# Fitting a minibinder to the GGDEF domain of DgcZ

This site on the GGDEF domain of the *Escherichia coli* diguanylate cyclase DgcZ mixes aliphatic side chains with tyrosines and charged groups, spread over helices, strands and loops. A binder has to cover the hydrophobic surface without burying polar groups that then lack a partner.

Target sequence: LNLYLMLLDIDRFKLVNDTYGHLIGDVVLRTLATYLASWTRDYETVYRYGGEEFIIIVKAANDEEACRAGVRICQLVDNHAITHSEGHINITVTAGVSRAFPEEPLDVVIGRADRAMYEGKQTGRNRCMFIDE

Starting minibinder, 92 residues: GEEEVRRKREEYLRRMEEALALEDKVDTVDAEELRKVIEVFKAFLRAGLEYLAVSADDEFDEKNSPKSRRILRLFIRYLFRLGRLEEEAEAQ

Predicted starting complex, target first:
Amino acid sequence: LNLYLMLLDIDRFKLVNDTYGHLIGDVVLRTLATYLASWTRDYETVYRYGGEEFIIIVKAANDEEACRAGVRICQLVDNHAITHSEGHINITVTAGVSRAFPEEPLDVVIGRADRAMYEGKQTGRNRCMFIDE
Amino acid sequence: GEEEVRRKREEYLRRMEEALALEDKVDTVDAEELRKVIEVFKAFLRAGLEYLAVSADDEFDEKNSPKSRRILRLFIRYLFRLGRLEEEAEAQ
């Protein structure tokens, strides 16, 4: 079994709240949750990890396939504007992917995915990065 | 509306209870039963996402968030255990 953990974070979510207010920020969260529910496959399981962070558990044949799943999700978010009462907001997400191993503490896997995600944010956001170490 | 939010919240909490009730049984079940347990955990995780989709507030208060994180941890453990059981069956 090849299992992967993807950690996603909404790019510049503080700016969304600062610009549009908390109520619109909540619309963004609710809409993203709806999108993820409709876009993920049976072998992709979504969990809300924090306020604007999501974890997706992915079964994949190999690292490349897992990375393609992350790129797919990032591209879908980029290509689907979020509708609210006053118009539309375009957001992006940045994802980090790491392989999970049997008996490995969850926090260790999350830590690797977090480092990958951080690199994605530092290199331009709106992308998926992978770290296997 | 409020009725949909309440219904989704009730479903989420019900599925949380169902998943937690199975916490200690997984190490004693065969692969067929483990698949059923995994589907219960998946249903809980999906219910959480569906609840977020209709709720403006974070309904993962301290009581529910630790429980949901425990369920996620168990879900991953059980996926690996199922993989082992299936590999063992194929090797025979």

None of these binders was made or assayed; all structures and binding effects are predictions. Each mutant was built from and compared with the baseline, the best design up to that point.

## L49→Y

With L49→Y, predicted affinity was far lower, and the starting design remained the baseline. The leucine, on binder helix 2, had nestled among target A33, L36, A37, V46 and F54. Tyrosine hydrogen-bonded to the target backbone from V46 to R48 but gave up L36, A37 and F54. Those bonds probably could not compensate for a poor fit in the hydrophobic patch.

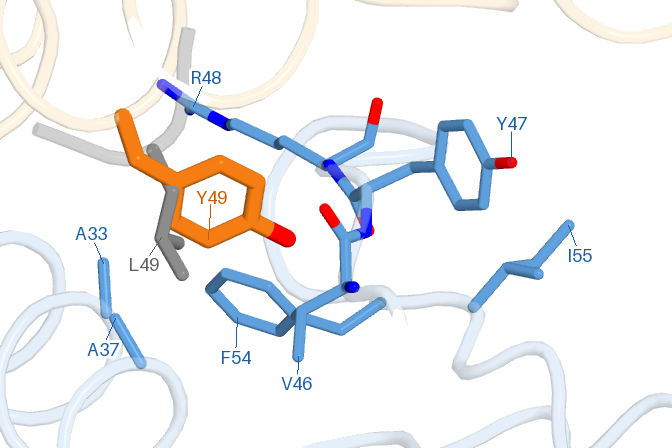
L49→Y, with the old side chain gray, the new one orange and target residues, including A33, V46 and F54, blue. Each close-up shows one of several predicted models, with close polar atoms joined by dashes; a bond that most other predictions lack is treated as absent in the text.

## L45→F + L52→A + R69→Y

L45→F + L52→A + R69→Y was expected to be a stronger binder and became the baseline. Binder R69 had only grazed the target. Y69 lay against target Y49, L106 and I110 and hydrogen-bonded to D107 and, through its own backbone, to Y47. Binder F45 kept the leucine's partners, target T45 and Y47, while A52 surrendered most of its predecessor's packing. Tyrosine's ring and hydroxyl plausibly suited this mixed surface, although its effect was not isolated.

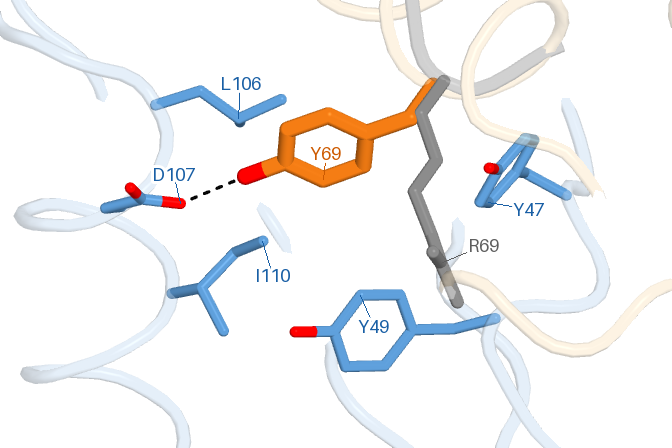
R69→Y with target Y47, Y49, L106, D107 and I110.

## D57→Y

D57→Y left predicted affinity about the same and was not kept. In the binder's loop, aspartate had brushed target R48, whereas tyrosine reached F13, L29 and G51. Binder A53 and A56 lost packing, which may have cancelled the gain.

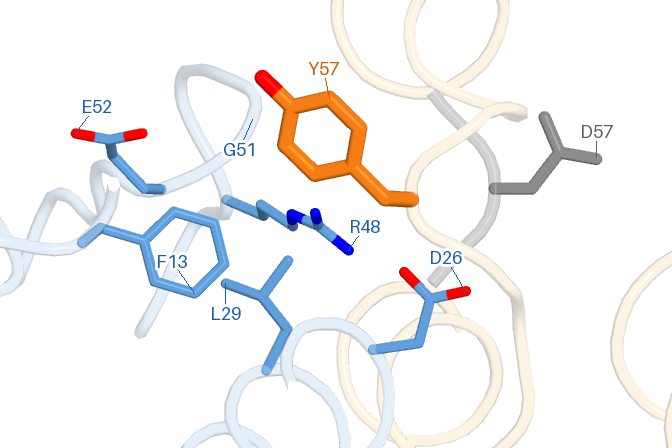
D57→Y with target F13, D26, L29, R48 and G51.

## G48→Q

Predicted affinity was slightly higher with G48→Q, which joined the baseline. Glycine had made no lasting contact. Glutamine extended from binder helix 2 to target Y47 and R48 and hydrogen-bonded to the R48 backbone. That bond may have helped, as may glutamine's greater preference for helices.

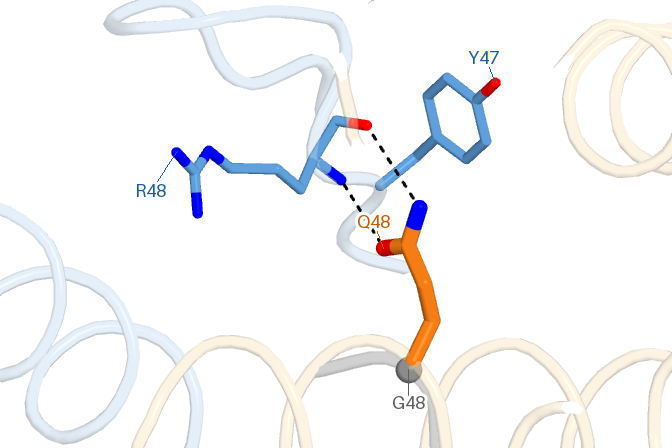
G48→Q with target Y47 and R48.

## F45→L + A52→L + F60→A

F45→L + A52→L + F60→A was expected to be a weaker binder and was set aside. Binder L45 still met target T45 and Y47, and binder L52 leaned on target R48. However, binder A60 and Q48 no longer packed against that arginine. Removing one or both aromatic rings was a likely cost.

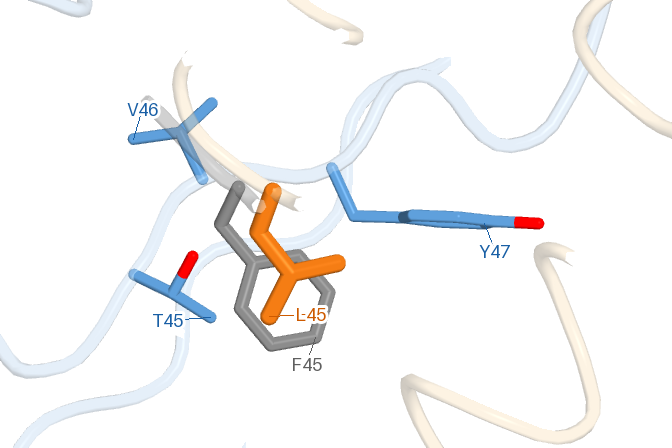
F45→L with target T45, V46 and Y47.

## A53→S + D61→F + P66→E

Predicted affinity hardly moved with A53→S + D61→F + P66→E, so the baseline stood. Binder S53 touched target A33 as well as T34, and position 66 stayed out of the interface. Binder F61 settled against target R48 as binder F60 left it, apparently exchanging one ring for another.

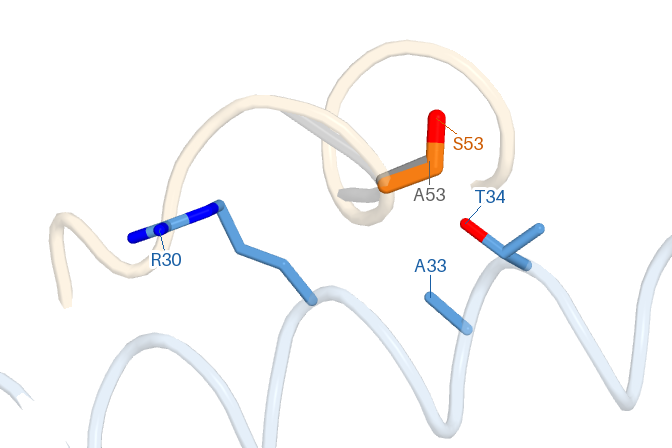
A53→S with target R30, A33 and T34.

## D61→F

Alone, D61→F gave essentially unchanged predicted affinity and was not retained. The aspartate had skimmed target Y49 and G50. Phenylalanine again took over from binder F60 at target R48, which also formed a salt bridge with binder D58. Meanwhile binder E62 let go of target Y49, so gains and losses seemed to balance.

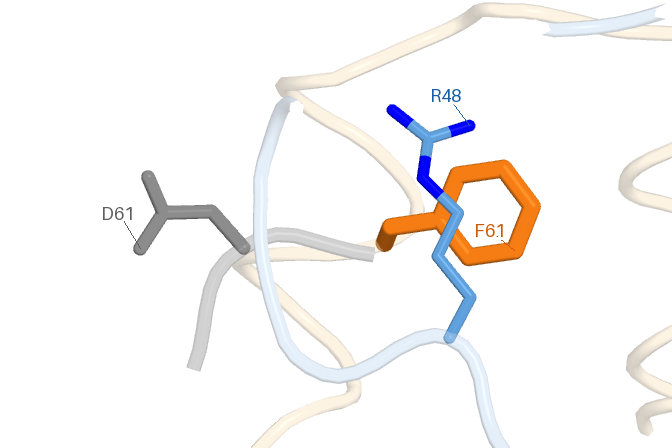
D61→F with target R48, the old binder overlaid on the new pose.

## Q48→E + I76→V + E90→A

Q48→E + I76→V + E90→A had lower predicted affinity and was dropped. Binder E48 lost the hydrogen bond to the target R48 backbone. The shorter V76 kept target I57 but lost L3, and binder position 90 remained out of contact. Glutamate cannot donate a hydrogen bond as glutamine does, making it a reasonable suspect, though it was never tried alone.

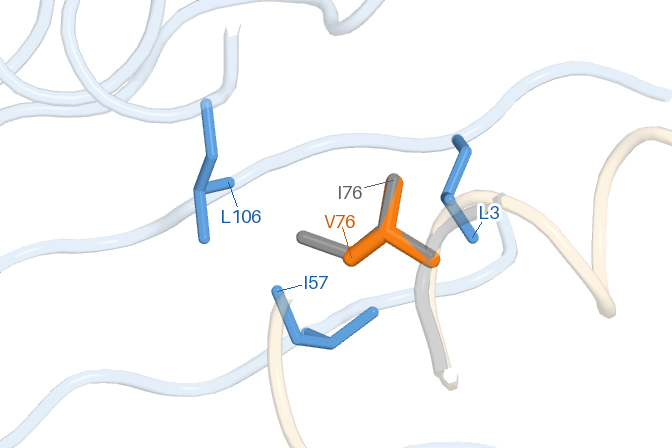
I76→V with target L3, I57 and L106.

## A52→L

The A52→L mutant was expected to bind about as well as the baseline, so alanine stayed. Leucine replaced glancing contacts with packing against target A33, R48 and F54, while binder Q48 slipped off target Y47. This suggested that position 52 had mattered little in the earlier combinations.

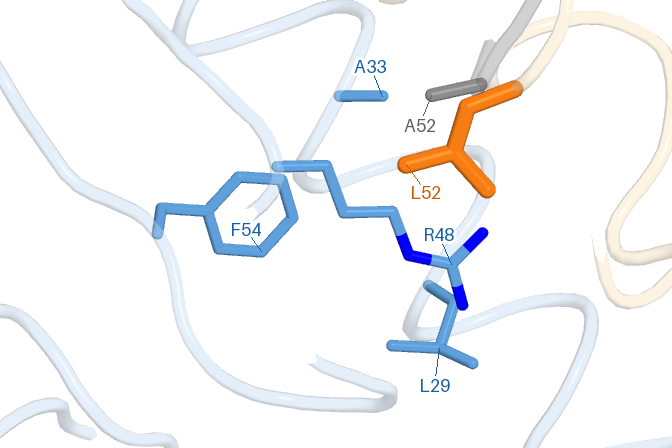
A52→L with target L29, A33, R48 and F54.

## F60→Y + L72→Y + L79→F

F60→Y + L72→Y + L79→F was expected to be a far weaker binder and was discarded. Binder Y60 stayed on target R48, and binder F79 reached target K59 in addition to L3. Binder Y72 added target L5 and I55 to the leucine's Y47, I57 and L106. Pushing a bulky ring and its hydroxyl among aliphatic groups may have been costly, but the other mutations could share the blame.

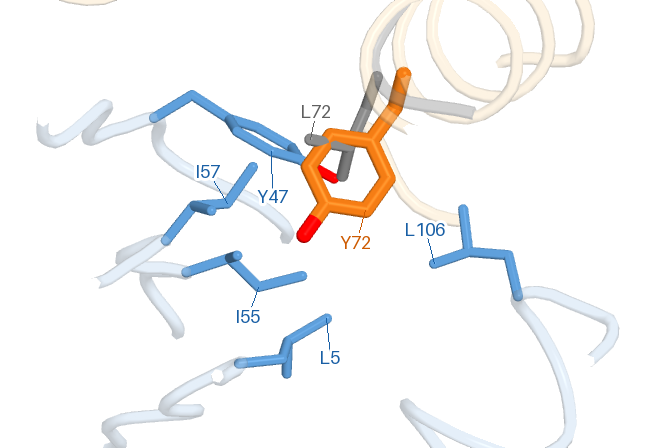
L72→Y with target L5, Y47, I55, I57 and L106.

## D58→N

D58→N made no appreciable difference to predicted affinity and was left out. Neither side chain held a steady contact with the target, so the charge appeared dispensable in this baseline.

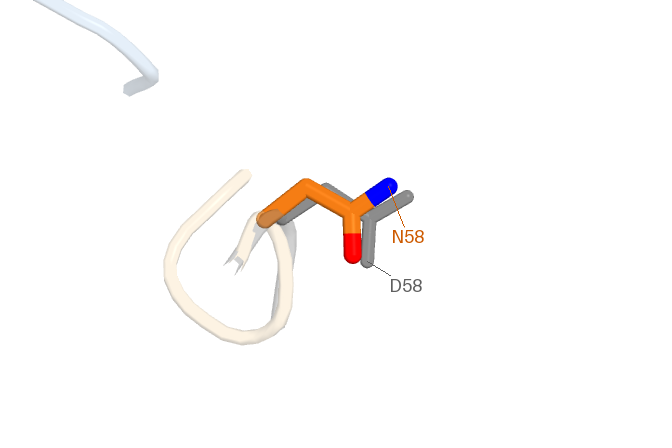
D58→N, with no target residue near enough to draw.

## D61→F + R73→Q + F80→L

For D61→F + R73→Q + F80→L, predicted affinity was similar, and the baseline held. Binder F61 repeated its exchange at target R48, and binder Q73 rested on target L106 as arginine had. Binder L80 lost target L1 but retained L3, A100, F101 and P102, suggesting that a smaller hydrophobic group could serve there.

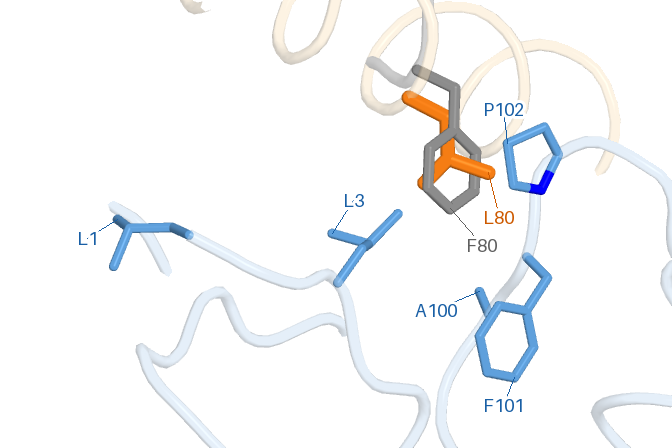
F80→L with target L1, L3, A100, F101 and P102.

## E90→A

Predicted affinity stayed level with E90→A, which was not carried forward. Neither residue engaged the target from this spot near the binder's C terminus. The mutation was therefore unlikely to explain the decline of Q48→E + I76→V + E90→A.

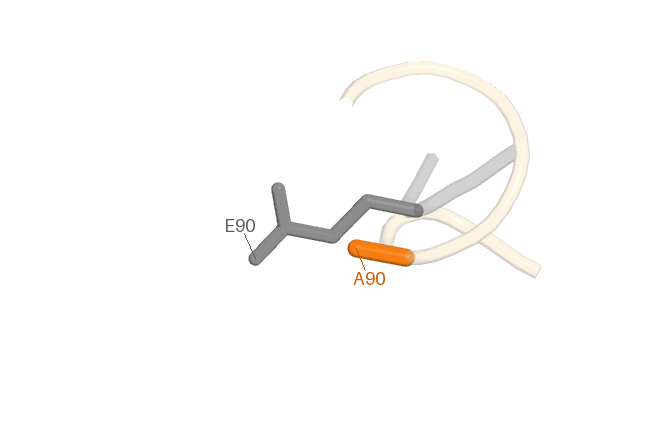
E90→A, with no target residue near enough to draw.

## D57→Q + G83→L + E87→W

D57→Q + G83→L + E87→W was expected to bind much like the baseline and did not replace it. Binder Q57, like aspartate, only brushed target R48. Binder L83 covered target L1, L3 and K59, where glycine had scarcely reached L1. Binder W87 lost the glutamate's hydrogen bond to the target L1 backbone and found no new partner, perhaps offsetting that packing.

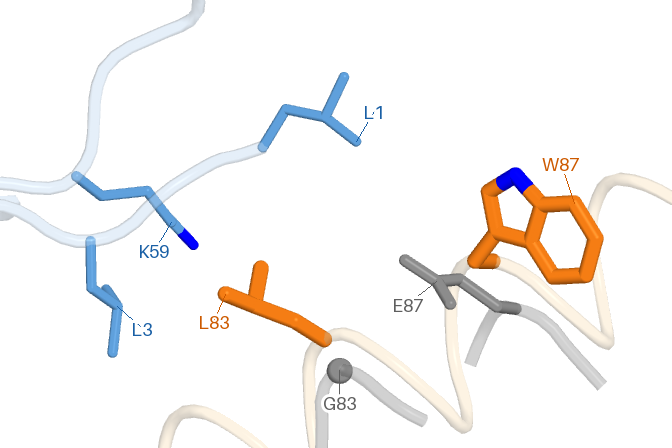
G83→L + E87→W with target L1, L3 and K59.

## D61→F + R73→E + I76→V

D61→F + R73→E + I76→V had slightly higher predicted affinity and became the baseline. Binder F61 again met target R48, accompanied by the salt bridge from binder D58. Binder E73 kept the contact with target L106, while binder V76 touched target L3 and I57 more loosely than isoleucine had. Since D61→F alone was neutral, these contacts did not explain the gain.

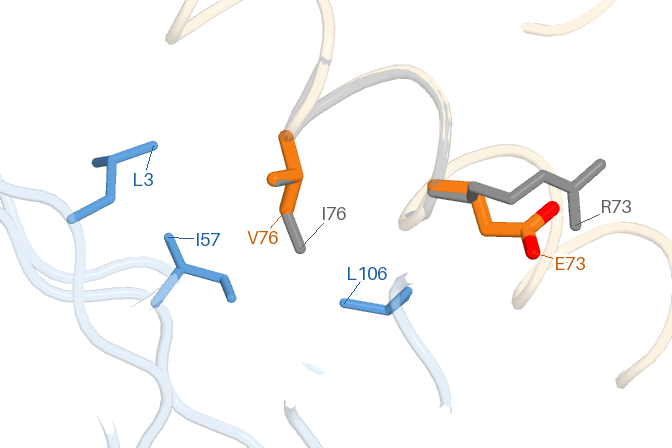
R73→E + I76→V with target L3, I57 and L106.

## The resulting design

The best design carried L45→F + G48→Q + L52→A + D61→F + R69→Y + R73→E + I76→V. Its interface was modelled with confidence, and it was expected to be a far stronger binder than the starting design.

Final sequence: GEEEVRRKREEYLRRMEEALALEDKVDTVDAEELRKVIEVFKAFFRAQLEYAAVSADDEFFEKNSPKSYRILELFVRYLFRLGRLEEEAEAQ

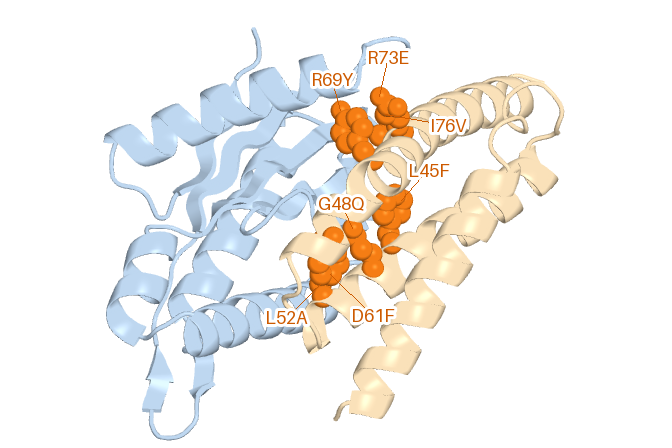
The final complex, with the target pale blue, the binder pale orange and side chains that differ from the start as orange spheres.

## What this target wants from a binder

On binder helix 2, the predictions favored leucine at 49 against target A33, A37 and V46, and glutamine at 48 to bond with the target R48 backbone. They also favored two aromatic residues that arrived together: binder F45 over target T45 and Y47, and binder Y69, on helix 3, beside target Y49, L106, D107 and I110.

Hydrophobic residues at binder positions 72, 75, 79 and 80 carried much of the remaining interface, and a ring at either 60 or 61 could cover target R48. Binder positions 52, 57, 58 and 90 tolerated the single substitutions tried.

The predictions argued against tyrosine at binder position 49. Less certainly, because the evidence came from combinations, they disfavored tyrosine at 72, glutamate at 48 and removing the rings at 45 and 60 together. Extra contacts alone often left predicted affinity unchanged, so a larger side chain is best judged by what it displaces as well as what it reaches.